The target was an acyl carrier protein from an Omnitrophica bacterium.

Target sequence: MGTKEEVVSLICEVFDVKEDEVNMDVSLYDSLGVDSTEMVELRVAINKKLGINLSQGEISNRHTPNQIIEIVEKKKSS

Starting nanobody binder, numbered sequentially along the chain: QVQLVESGGGLVQAGGTLKLSCAASGSIDSIDTMAWYRQAPGKQRELVASISDDGSTDYADSVKGRFTISKDNAENTLYLRMNSLKPEDTAVYYCKAFVTVSGRFRRYWGQGTQVTVSS

This is the structural model for those sequences.
């Protein structure tokens, strides 16, 4: 499973939305109303499920899903 | 199932202190994040403070320096110490837990505890 599929799956699970509700190019705040605590929940879920270590603030609700995928891909390469 | 029970709310004068508790019970693989939210009448629910399983904390700007979030992992209990209370802090305070149950992420809410701060 690629990084895109993994991140989108976690967005859907954590925020209880369907894949067709995920706008890849709109921020999570603007598209889904995600608050800062919900972004902490997503970061924790990504770290736990993907075995990486995103730091506090590396992702935010102003990021789009595509931007989050990029950040996760860079973290996997480090 | 998982249940969250808040306690410690009440009526207090401005400048006073309260300590809220939230006890989590049920079948839980892990507690990944816990948080306090509050909702004043006619307003949207807002984040007050959160704490992750690694001890990292976050606070709303309106409460920084006055409120302290903490947890007791042995008792699965979340705390909020509220100092220098203001009438603006009047709200129902809700506990939220983001947990893993049977390998899946789930979110649970308490029923809330009322905090009223008189001038």

All structures and binding effects here were computational predictions, with no experimental measurements behind them.

The first mutant carried T33E in the binder's CDR1, where threonine grazed target V40, E41 and V44. The change made the nanobody bind worse in the prediction, so the starting design remained the reference. No reliable pose emerged. A carboxylate was probably ill suited to a spot beside two valines and the like-charged E41.

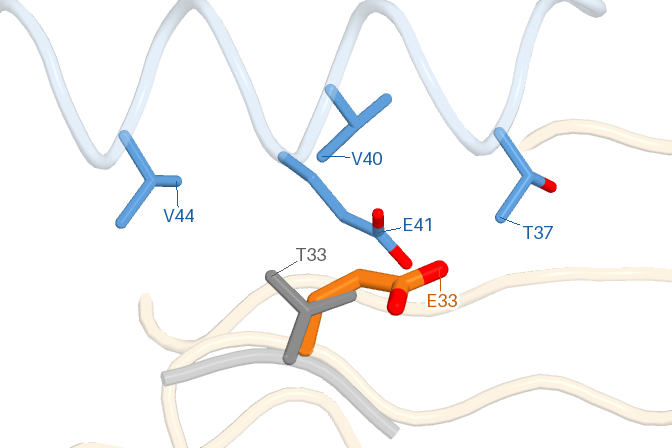
T33E near target T37, V40, E41 and V44, with the old side chain gray, the new one orange and target residues blue. Each close-up shows one of several predicted models, with close polar atoms joined by dashes; a bond that most other predictions lack is treated as absent in the text.

D32S altered a CDR1 aspartate that rested on target V44 and formed a salt bridge with K48. It was a predicted setback and was dropped. The complex could not be modelled with confidence, but serine presumably gave up the charge pairing and offered little packing in return.

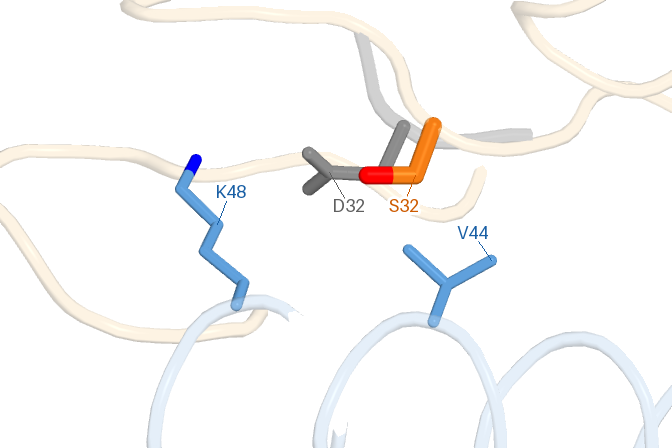
D32S with target V44 and K48.

R104H replaced a CDR3 arginine that only brushed target E13. When it was introduced into the reference, predicted binding was essentially unchanged, and arginine stayed. Histidine made similarly faint contact, suggesting that the positive charge had contributed little.

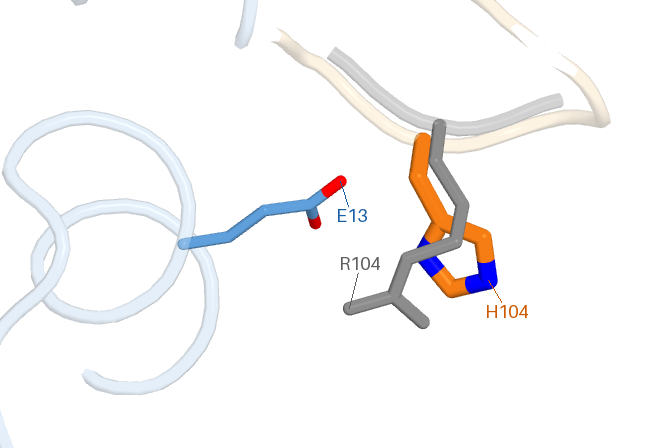
R104H beside target E13.

F98N exchanged a CDR3 phenylalanine that packed against target V14 and E41. For this mutant, computed affinity fell far below the reference, and F98 was retained. There was no dependable pose to inspect. A small polar amide probably could not cover V14 and the carbon stem of E41 as the ring had.

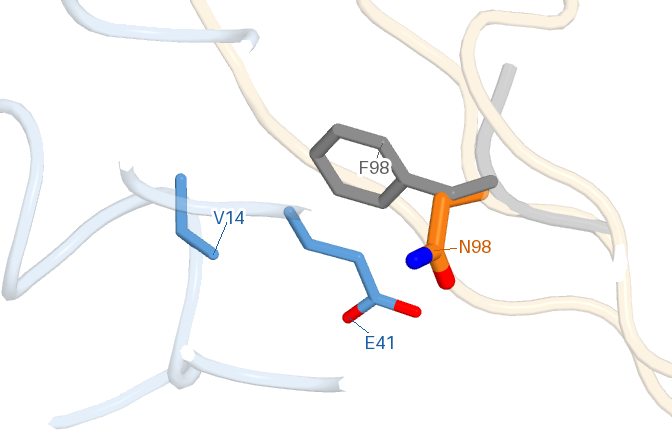
F98N laid onto the reference pose, with target V14 and E41.

In CDR3, R107I replaced an arginine that hydrogen-bonded to the backbone of target V14 and formed a salt bridge with E41. The change made predicted binding much worse and was discarded. The binder's placement became uncertain, plausibly because an isoleucine side chain can supply neither polar interaction.

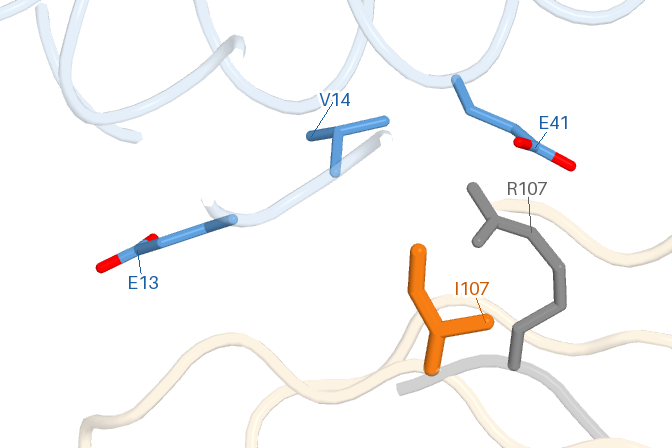
R107I with target E13, V14 and E41.

The next mutant combined S56I in CDR2 with F105Q in CDR3. Binder S56 barely reached target Q56, while F105 lay against E13, A45 and K48 and made a backbone hydrogen bond to E13. The pair was a large predicted setback, and neither change was kept. No trustworthy pose resulted. Losing the well-packed ring seemed the likelier cause, although the two effects could not be separated.

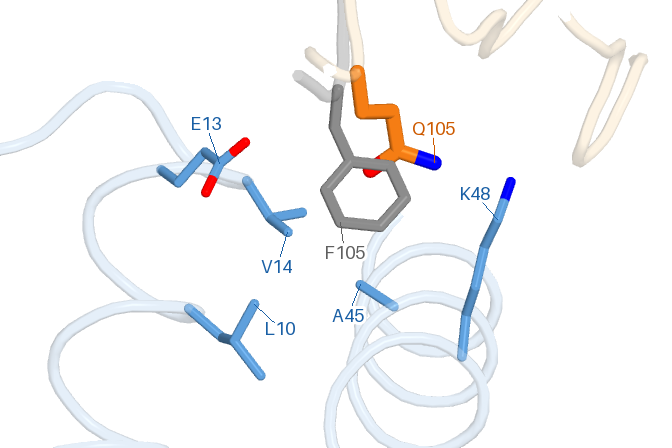
F105Q laid onto the reference pose, with target L10, E13, V14, A45 and K48.

F105Y and R107K together altered the ring on target E13, A45 and K48 and the arginine that held V14 and E41. With both introduced, modelled binding weakened, and the reference stood. The pose was again unreliable. Tyrosine adds a hydroxyl that may have been hard to accommodate, and lysine keeps the charge without arginine's broad hydrogen-bonding group, so either could have been responsible.

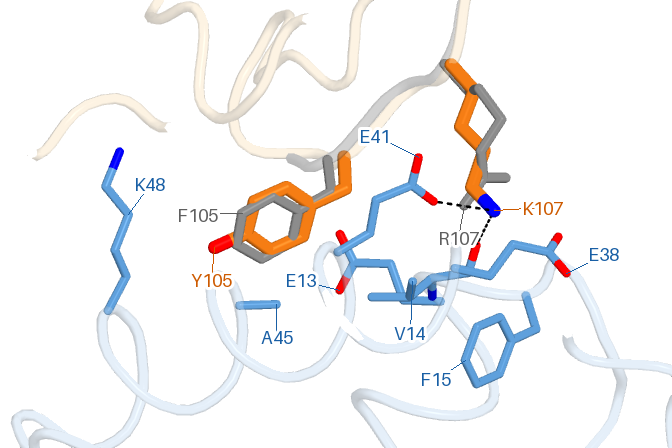
F105Y and R107K among target E13, V14, F15, E38, E41, A45 and K48.

S52L changed a CDR2 serine that lightly touched target V40, R43 and V44. Predicted affinity rose, and this mutant became the reference. Leucine packed against V40, probably supplying hydrophobic contact that serine was too short and polar to make.

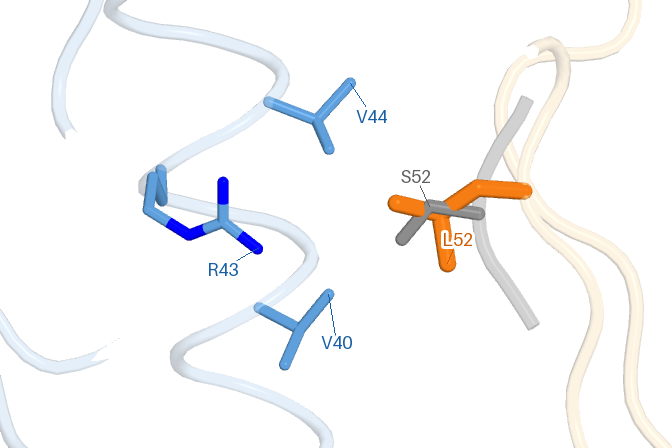
S52L facing target V40, R43 and V44.

R104K returned to the binder arginine at the fringe of target E13. The mutant was predicted to bind no differently and was not adopted. Lysine also just skimmed E13, consistent with a peripheral position.

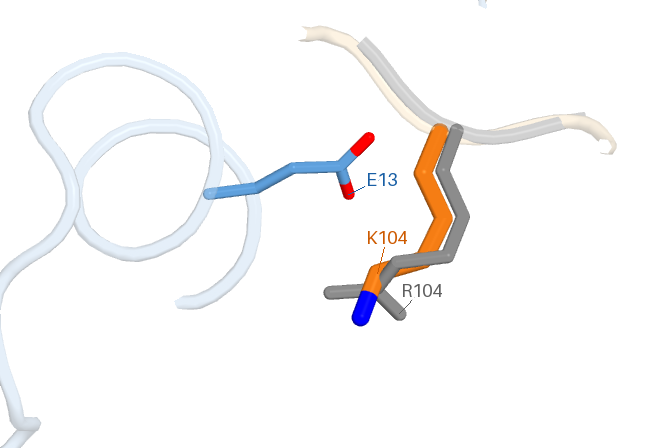
R104K beside target E13.

D32L replaced the binder aspartate that lay on target V44 and paired with K48. It was a predicted improvement and joined L52 in the reference. Leucine packed on both V44 and K48, and binder F98 gained contact with target A45. The salt bridge disappeared, as did hydrogen bonds from binder S30 and T100 to K48. Covering the valine and the lysine's hydrocarbon stem was apparently worth more than those polar links, which often yield little when exposed to water.

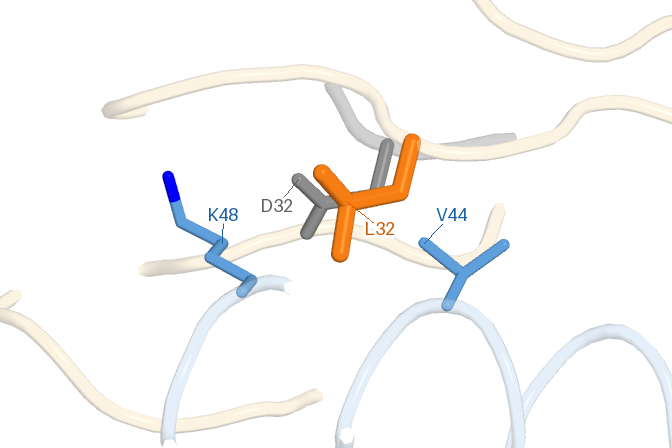
D32L with target V44 and K48.

L32V shortened the binder leucine that now spanned target V44 and K48. With this change, computed binding weakened, so leucine stayed. Valine still met V44 but no longer packed on K48, suggesting that reach mattered as well as hydrophobicity.

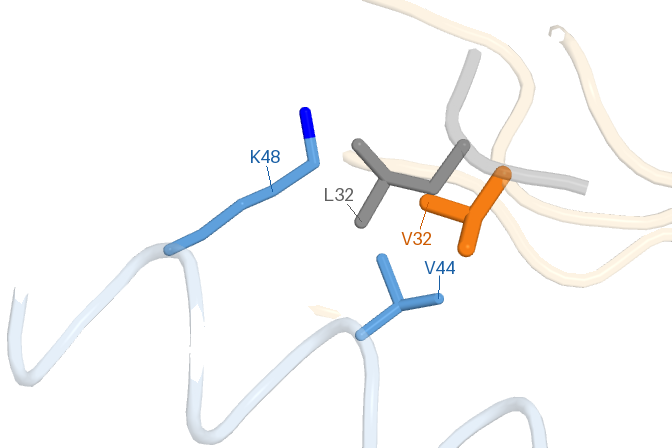
L32V with target V44 and K48.

L32G was then paired with R104N, altering both the leucine on target V44 and K48 and the arginine grazing E13. Predicted affinity fell steeply, and both changes were dropped. No convincing pose was obtained. Removing the side chain at 32 was the more plausible cause, given the tolerance seen at 104, but asparagine was never tested alone.

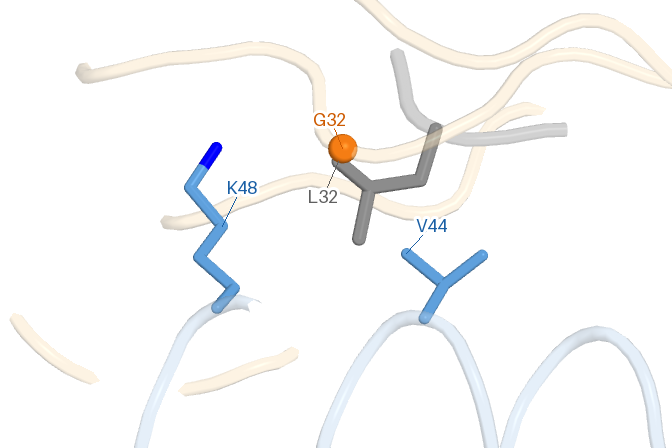
L32G with target V44 and K48.

Another mutant combined T33I and R104K. In the reference, binder T33 made only glancing contact with target E41 and V44, as R104 did with E13. The two changes made predicted binding better, and both were carried forward. I33 packed against V40, E41 and V44, and binder R107 gained packing on E41, while K104 still hardly touched E13. Since R104K alone had been neutral earlier, the gain probably came from isoleucine, which keeps threonine's branched shape but offers the valines more nonpolar surface.

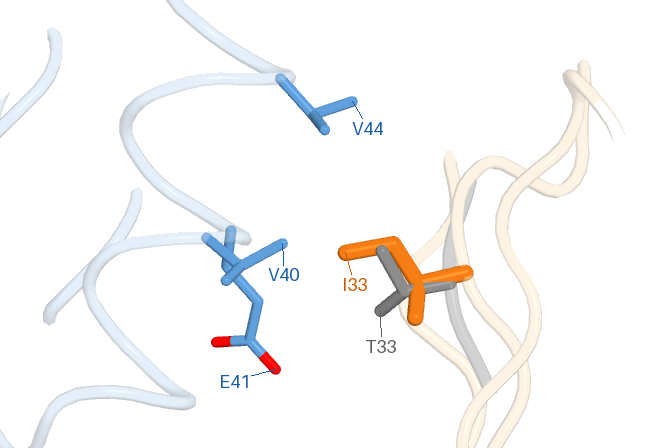
T33I with target V40, E41 and V44.

L52T exchanged the CDR2 leucine packed on target V40. It was a predicted setback, and L52 was retained. Threonine held no consistent contact with the target. Like the original serine, it was probably too short and polar to cover V40.

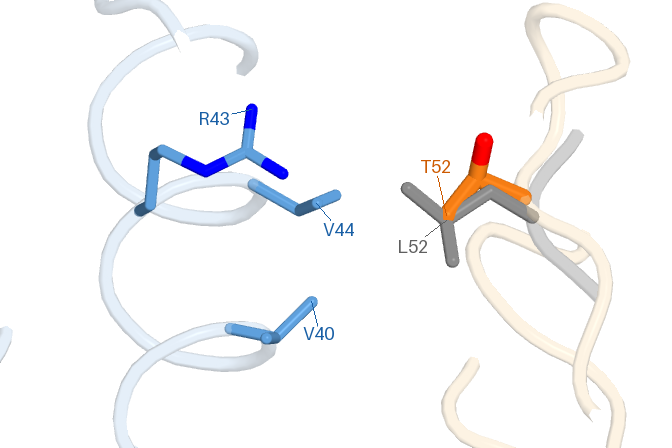
L52T facing target V40, R43 and V44.

L32F put an aromatic ring in place of the binder leucine on target V44 and K48. Modelled binding was essentially unchanged, and the reference kept leucine. Phenylalanine packed on the same residues, while binder T100 lost the packing it had against K48. The site seemed to accept extra bulk without rewarding it.

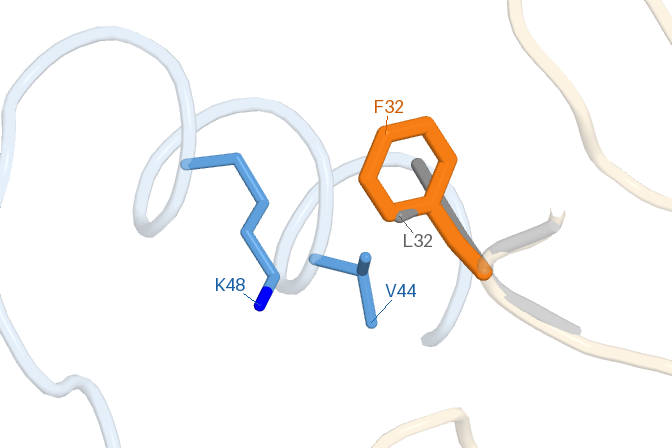
L32F with target V44 and K48.

K104V replaced the CDR3 lysine that brushed target E13. Predicted affinity stayed level with the reference, so lysine remained. Valine did pack on E13, but the closer contact brought no evident benefit, and the contacts alone did not explain why.

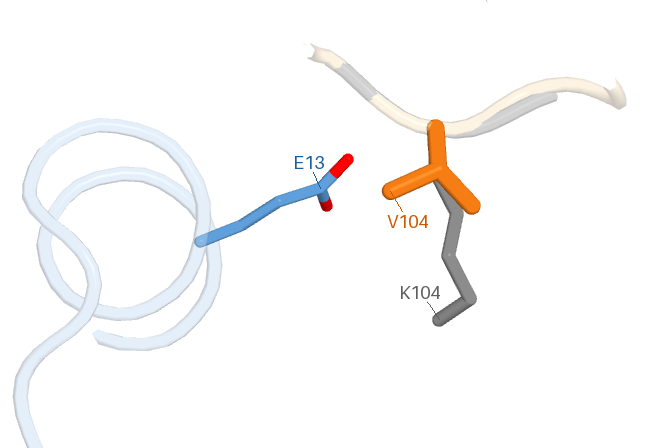
K104V beside target E13.

F105T changed the CDR3 phenylalanine, which in this reference packed on target L10, E13, V14 and A45 and made a backbone hydrogen bond to E13. The mutant was predicted to bind far worse and was set aside. Threonine kept the hydrogen bond and the packing on E13 but lost L10, V14 and A45, and binder T100 no longer packed on K48. The value of this position therefore seemed to lie largely in the ring's coverage of nonpolar helix surface.

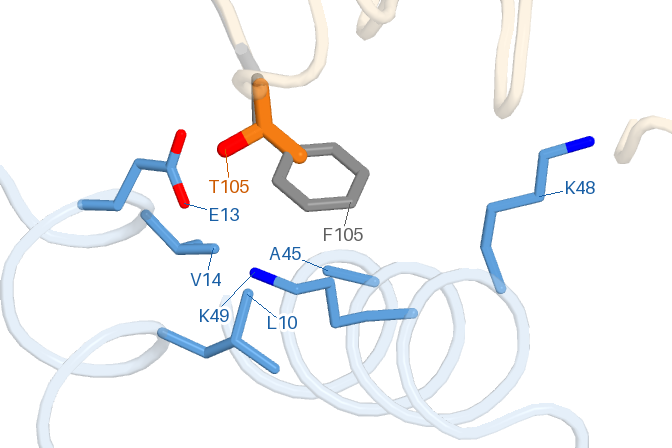
F105T among target L10, E13, V14, A45, K48 and K49.

The best design overall carried D32L, T33I, S52L and R104K. It had a confidently modelled interface and was predicted to bind far better than the starting nanobody.

Final sequence: QVQLVESGGGLVQAGGTLKLSCAASGSIDSILIMAWYRQAPGKQRELVASILDDGSTDYADSVKGRFTISKDNAENTLYLRMNSLKPEDTAVYYCKAFVTVSGKFRRYWGQGTQVTVSS

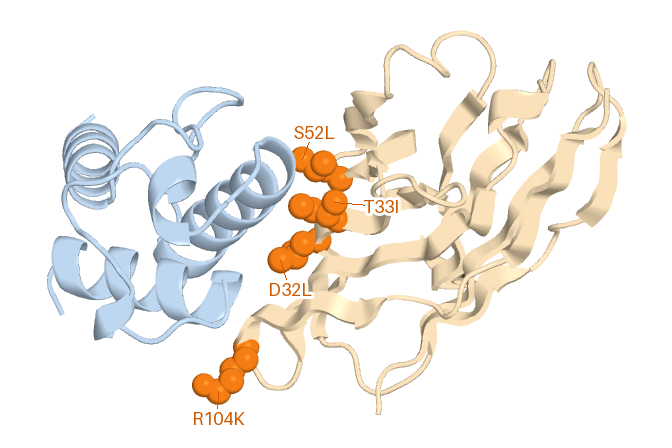
The final complex, with the target pale blue, the binder pale orange and side chains that differ from the start as orange spheres.

On this target, the predictions favored hydrophobic cover of the helical face bearing V40, V44 and the stem of K48. That meant leucine or phenylalanine at binder position 32, long enough to reach K48, together with isoleucine at 33 and leucine at 52. They also favored keeping the CDR3 rings, F98 on target V14, E41 and A45, and F105 on L10, E13, V14 and A45.

The preferred polar anchor was binder R107, which engaged both target E41 and the V14 backbone. Binder K96 also paired with E41 and T100 rested on K48, though neither was varied. Position 104 tolerated arginine, lysine, histidine and valine. The predictions argued against an acid at 33, short side chains at 32 or 52, small polar replacements for either ring, and trading R107 for an aliphatic residue.